# A minibinder against peptide deformylase

The binder covered a loop-rich surface of peptide deformylase, bordered by short helices and an exposed strand carrying acidic side chains.

Target sequence: MYELNQRVGEKFLSLLPILEIPHPILRKKAKRVRSITKKELNLAYNMVDTMREAGGIGLAANQVGELWRIIVLQMPDEEESRIYFNPEIIKTSGSREVEEGCLSLPGYRGIVNRSMWIKFQGLDHTDQIVKFEAENLLSQALEHEIDHLNGILYTDHLAEHQQLYSVTQEDEEFDEQSVETTESPASIQID

Starting binder, 82 residues in four helices: MDRELFREFAEALRELVEAAQSGKATPELRRRAFRKFKELFRSAEDEEVRAELRRIYEYYRRTGVYEMYGALVRYEKELERR

Here is the predicted structure of the unmutated complex.
Amino acid sequence: MYELNQRVGEKFLSLLPILEIPHPILRKKAKRVRSITKKELNLAYNMVDTMREAGGIGLAANQVGELWRIIVLQMPDEEESRIYFNPEIIKTSGSREVEEGCLSLPGYRGIVNRSMWIKFQGLDHTDQIVKFEAENLLSQALEHEIDHLNGILYTDHLAEHQQLYSVTQEDEEFDEQSVETTESPASIQID
Amino acid sequence: MDRELFREFAEALRELVEAAQSGKATPELRRRAFRKFKELFRSAEDEEVRAELRRIYEYYRRTGVYEMYGALVRYEKELERR
């Protein structure tokens, strides 16, 4: 278990390796956390650092090789990350198709079915029970991360007639060399 | 960094994110967002800015538009604190 280290004038990050499909741990069910001690908190904080460094909006402990029911999230408009232990979805309503990707399957995306609304329950980092309703991206992310704790991948929820698709099949690839070349006076400046 | 181009890109990306949450992201929405990204990148002379824009694109390439947008928002807030 990593401890978060702080250094004068610069924050030190304790990054965990992110496991990629088809790593077998991604298919295992995580165990409930029985108590939230410094060990569990340090893991959660390292997961937050790992998620943020990778640019993710969510991460489950299974994805870093730890089979404990811990998830972390941060929505695009939030300043602080969320940490939840023993998260559960206790009620769902509706269905919608959404695009998803995953840090454990880089370069691919798919259209999957998710609930429109959920009721969530779990423990926060202060060992307090939290309950709330979620919609939109938060609802989607919570379902995605809780699935990981059960060994379920977003690819298991592909919408009817949908398949995974690769970023490299999209016309919006960015290649710095290509951009640099097109910015040269000879290749760009024809009005 | 051109703040107007940044805002234009952020708006185009937010529109794409909203469409993705309903399975309605079209190739045209994606092309528009990435045209704005390329314009912004070309306008950036500061290497620290260019490095951060590369990082934001890498999140898109690895995972998706939500992650790209989240990184962009975090970068915007970091710039406001400087």

Nothing was measured: all structures and outcomes here were computational predictions. Each candidate was built on the best design so far, called the reference, and compared with it.

## Glycine 23 to histidine, tyrosine 57 to asparagine

If His23 and Asn57 were introduced together, predicted binding weakened sharply. The binder's loop residue Gly23 had made a backbone hydrogen bond with target Glu97, and Tyr57 in helix 3 had rested against target Phe174. The candidate could not be placed reliably, and neither replacement could be blamed alone.

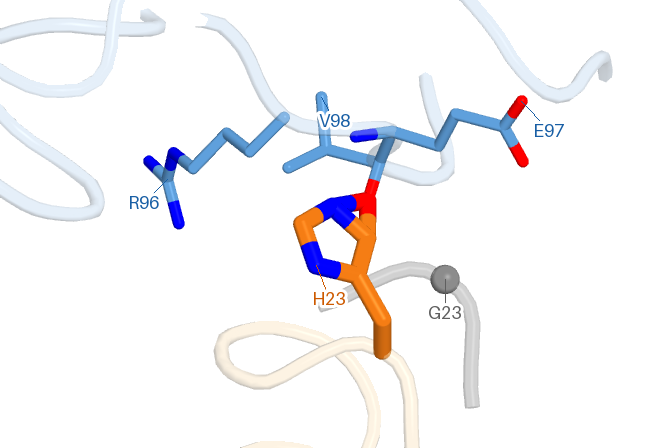
Glycine 23 to histidine, with the old residue gray, the new one orange, and target Arg96, Glu97 and Val98 blue. Throughout, dashed lines are the polar contacts of just the one model drawn; the text goes by what most predictions agree on, which may be fewer bonds.

## Arginine 30 to threonine

When Thr30 was introduced into helix 2, the modelled complex was far weaker, with no dependable arrangement. Arg30 had formed a salt bridge with target Glu99, despite lying near the target's positive Arg109. Short, neutral threonine probably could not replace that attraction.

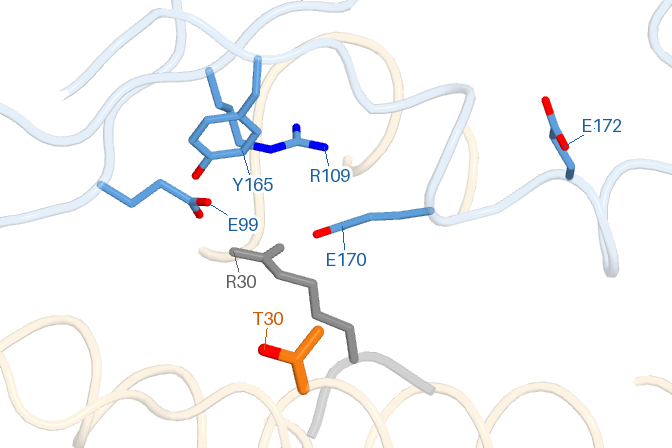
Arginine 30 to threonine, with target Glu99 and Arg109.

## Alanine 20 to histidine, glutamate 67 to serine

What His20 and Ser67 did to predicted binding was weaken it. In helix 1, His20 only grazed target Glu99, losing alanine's packing and backbone hydrogen bond. In helix 4, Ser67 traded packing along target Gly55, Gly56 and Ile57 for a hydrogen bond to the Gly55 backbone. The binder shifted, and its Gly23 and Tyr66 lost their bonds to the strand.

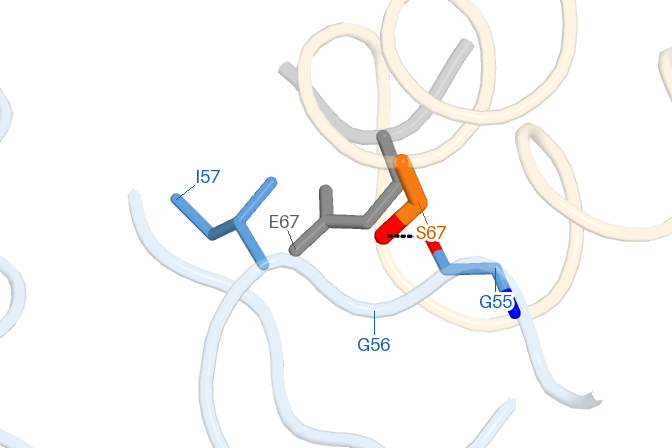
Glutamate 67 to serine, with target Gly55, Gly56 and Ile57.

## Glycine 70 to alanine

Ala70, compared with the reference, was predicted to enhance affinity greatly. Glycine in helix 4 had scarcely reached target Pro76, whereas alanine settled against it. The methyl group probably filled a gap and may have steadied the helix. Binder Tyr57 gained a hydrogen bond to target Asp171, while binder Arg50 lost its salt bridge to target Glu176. This candidate became the reference.

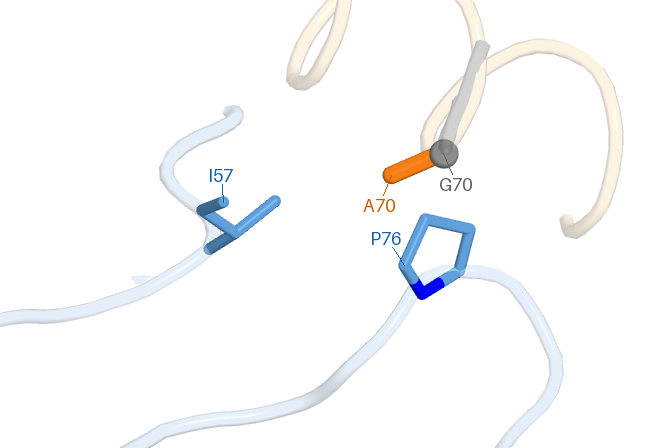
Glycine 70 to alanine, with target Ile57 and Pro76.

## Threonine 63 to isoleucine, glutamate 67 to phenylalanine

When Ile63 and Phe67 were put into the binder, computed affinity fell steeply. Thr63 in helix 3 had lain against target Gly101 and Cys102, and Glu67 along the target's Gly55 loop. A rigid ring may have crowded that loop, but no reliable complex emerged to show it.

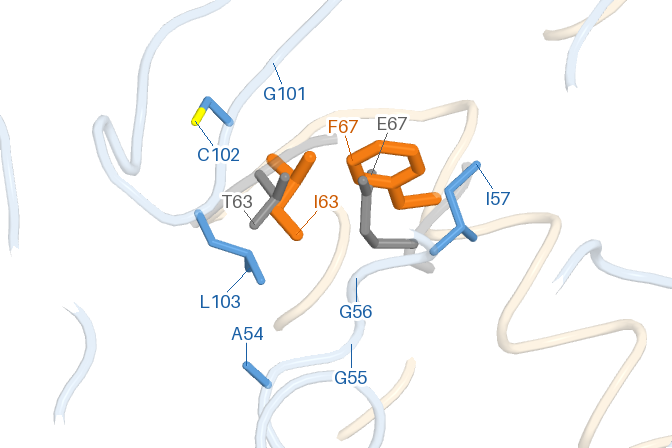
Threonine 63 to isoleucine and glutamate 67 to phenylalanine, with target Gly55, Ile57 and Cys102.

## Phenylalanine 34 to leucine, threonine 63 to isoleucine

Next came Leu34 with Ile63. The pair helped predicted binding. In helix 2, Leu34 met target Phe174, where phenylalanine had made no lasting contact. Ile63 packed against target Cys102 and Leu103 instead of Gly101 and Cys102. Either could have improved hydrophobic fit, and both were carried forward. Isoleucine's acceptance here pointed to Phe67 as the likelier problem in the preceding candidate.

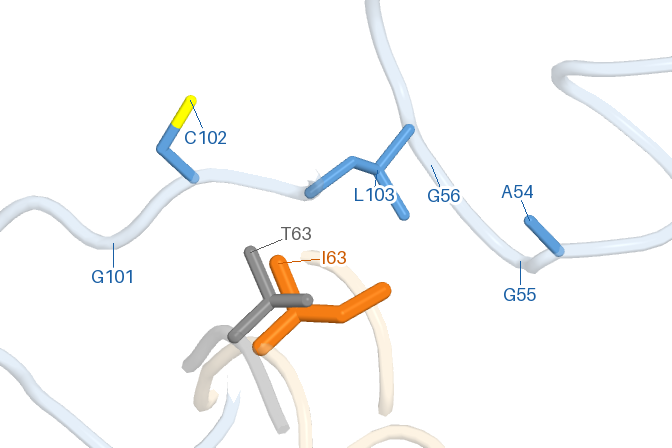
Threonine 63 to isoleucine, with target Gly101, Cys102 and Leu103.

## Arginine 42 to asparagine, tyrosine 60 to glutamine

If Asn42 and Gln60 were introduced, modelled binding weakened greatly. Position 42 in helix 2 had no stable target contact either way. Tyr60 in helix 3 had leaned on target Arg109 and made a backbone hydrogen bond to it, but glutamine only brushed that area. Losing the ring seemed the likelier cause.

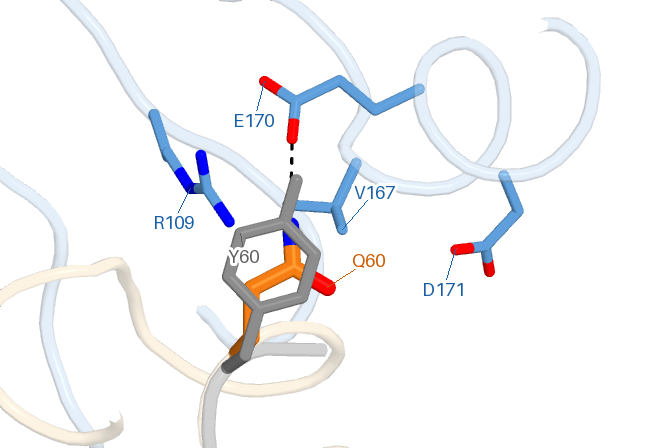
Tyrosine 60 to glutamine, with target Arg109, Val167, Glu170 and Asp171.

## Tyrosine 57 to leucine

When Leu57 was introduced, the predicted complex was about as tight as before. Tyr57 no longer held a steady target contact in this reference, and leucine made none. Binder Lys77 lost its hydrogen bond to target Asp77 at little apparent cost. Tyrosine was retained.

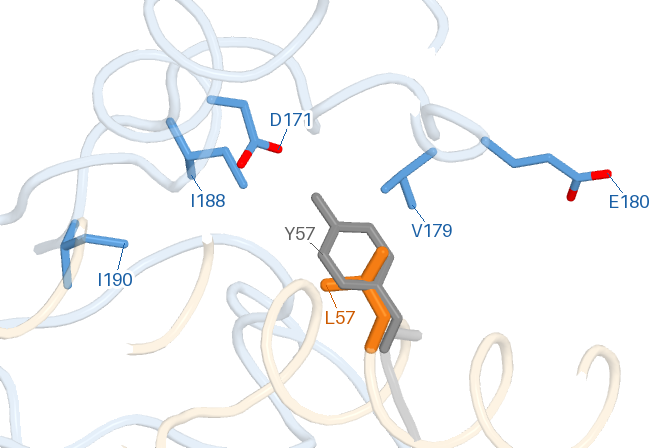
Tyrosine 57 to leucine, with target Asp171 and Val179.

## Tyrosine 60 to isoleucine

What Ile60 did to computed binding was weaken it severely, leaving the binder's placement uncertain. Together with the glutamine result, this suggested that target Arg109 favored a flat aromatic partner, and that hydrophobicity alone was insufficient.

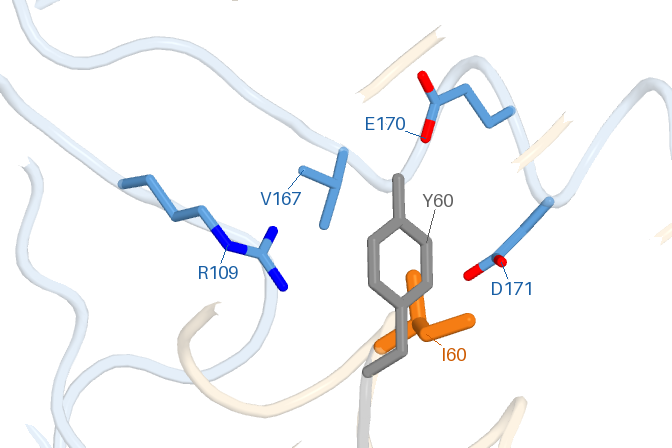
Tyrosine 60 to isoleucine, with target Arg109 and Glu170.

## Tyrosine 66 to phenylalanine, valine 73 to lysine

Phe66 with Lys73, both in helix 4, was predicted to reduce affinity relative to the reference. Tyr66 had hydrogen-bonded to the target's Glu99 backbone and packed against Glu99, Leu137 and Gln140. Lacking the hydroxyl, phenylalanine kept only Leu137, and binder Ala20 also lost its bond to Glu99. Lys73 reached target Pro76 better than valine had, apparently without compensating.

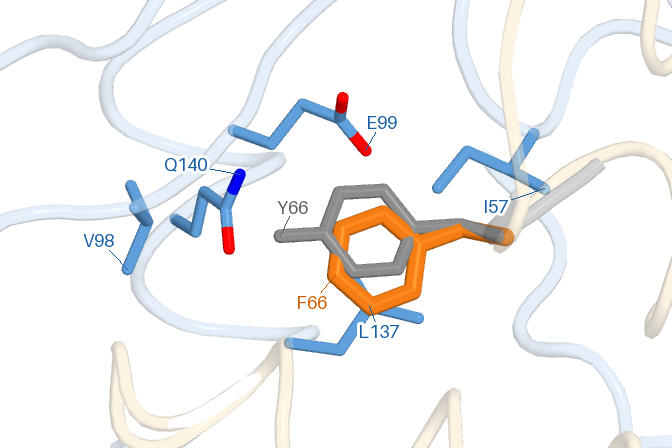
Tyrosine 66 to phenylalanine, with target Glu99, Leu137 and Gln140.

## Alanine 20 to arginine, glutamine 21 to phenylalanine

When Arg20 and Phe21 were put into helix 1, expected affinity dropped sharply. Arg20 exchanged alanine's backbone bond to target Glu99 for a salt bridge, but approached the target's like-charged Arg109. Phe21 kept glutamine's contacts with target Arg96 and Leu137 and added Asn136. The binder shifted, perhaps because of the added bulk, and its Gly23 and Tyr66 lost their strand bonds.

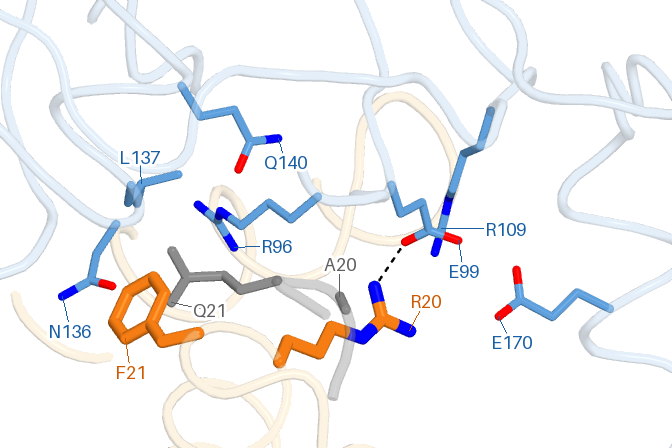
Alanine 20 to arginine and glutamine 21 to phenylalanine, with target Glu99, Arg109 and Leu137.

## Leucine 34 to phenylalanine, tyrosine 66 to isoleucine

Then came Phe34 with Ile66. The pair hurt predicted binding. Restoring phenylalanine removed that position's contact with target Phe174. Ile66 touched target Ile57 and Leu137 but lacked tyrosine's hydrogen bond to Glu99, and binder Ala20 again lost its own. Both replacements may have contributed.

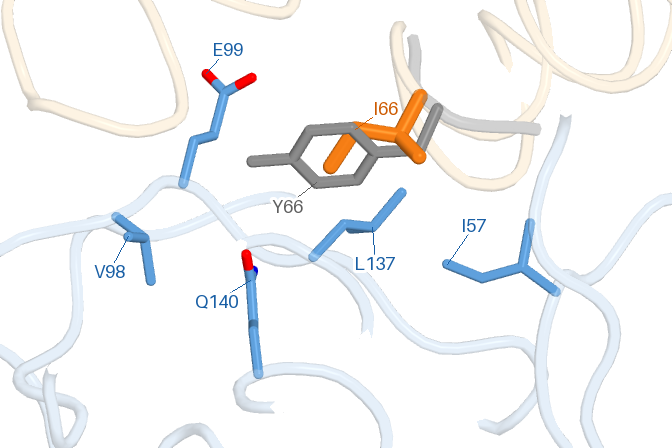
Tyrosine 66 to isoleucine, with target Ile57, Glu99 and Leu137.

## Lysine 77 to arginine

If Arg77 was introduced into helix 4, modelled binding stayed about the same. Arginine kept the hydrogen bond to the target's Asp77 backbone and traded a salt bridge with Glu79 for packing against Asp77, apparently an even exchange. Lysine stayed.

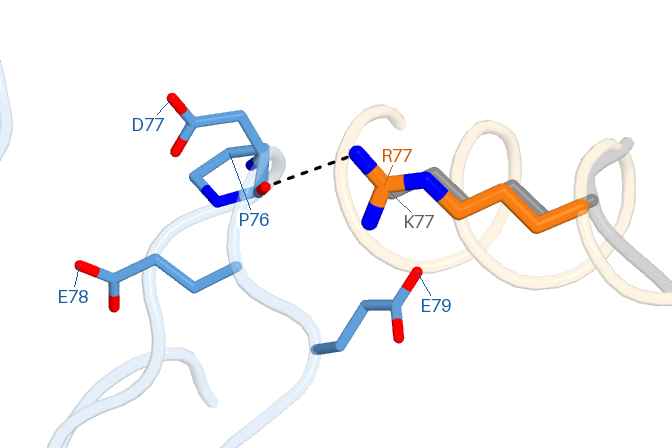
Lysine 77 to arginine, with target Asp77 and Glu79.

## Arginine 61 to lysine

When Lys61 was introduced into helix 3, the computed complex was essentially no tighter or weaker. Both positive side chains merely skimmed target Gly107, Arg109 and Val167, so little seemed to depend on the choice. The reference was unchanged.

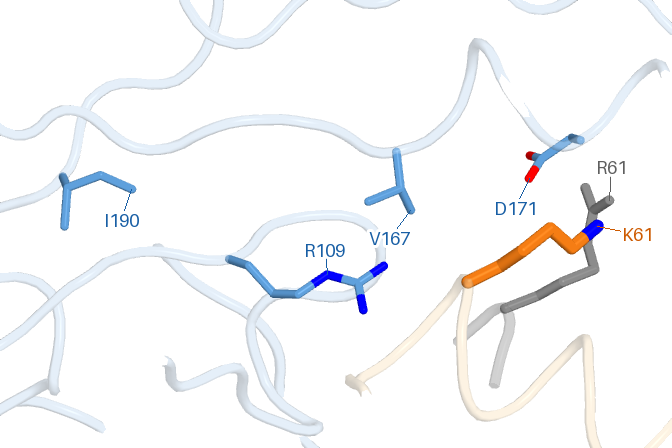
Arginine 61 to lysine, with target Arg109 and Val167.

## Glycine 23 to tyrosine, arginine 62 to histidine

What Tyr23 and His62 did to predicted binding was weaken it greatly. Tyr23 kept the backbone bond to target Glu97, adding packing against Glu97 and Ile111 and a hydrogen bond to Gln162. In helix 3, His62 preserved arginine's contacts with target Pro106 and Gly107. Binder Lys77 lost its bond to Asp77, a loss tolerated earlier. The contacts did not explain this result.

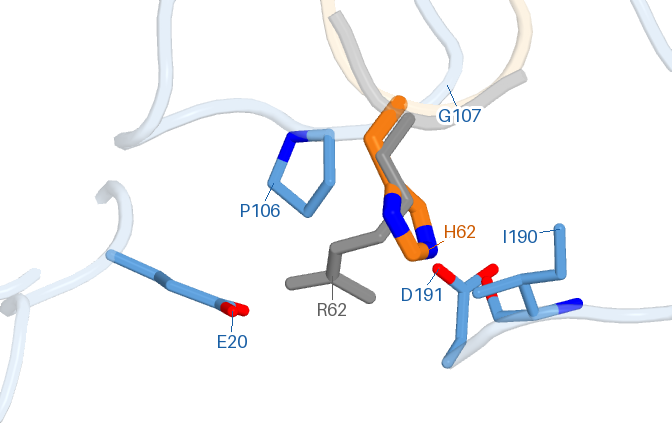
Arginine 62 to histidine, with target Glu20, Pro106 and Gly107.

## The final design

The best design carried glycine 70 to alanine, phenylalanine 34 to leucine and threonine 63 to isoleucine. It was predicted to bind far better than the start, with a confidently modelled interface.

Final sequence: MDRELFREFAEALRELVEAAQSGKATPELRRRALRKFKELFRSAEDEEVRAELRRIYEYYRRIGVYEMYAALVRYEKELERR

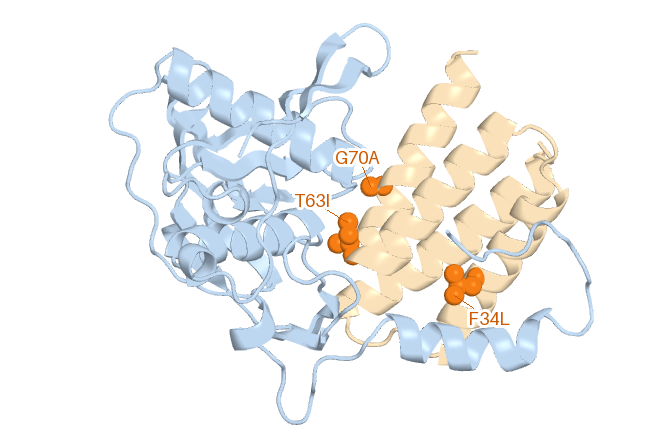
The final complex, with the target pale blue, the binder pale orange, and side chains that differ from the start as orange spheres.

## What the predictions favored

The predictions favored a binder hydrogen-bonded to the target strand from Arg96 to Glu99, through the backbone around binder Ala20, Gln21 and Gly23 and the hydroxyl of Tyr66. Single replacements supported a long, positive Arg30 facing target Glu99, an aromatic Tyr60 against target Arg109, and a small, nonpolar Ala70 on target Pro76. Aliphatic Leu34 and Ile63, meeting target Phe174 and Leu103 respectively, were favored as a pair. Binder positions 57, 61 and 77 tolerated modest changes.

The changes to avoid were shortening and neutralizing Arg30 or removing the ring of Tyr60. Less certainly, because the evidence came from paired replacements, the predictions also disfavored bulk at binder positions 20 and 23, loss of the Tyr66 hydroxyl, and serine or phenylalanine in place of Glu67. New side-chain contacts did not appear to make up for lost hydrogen bonds to the strand.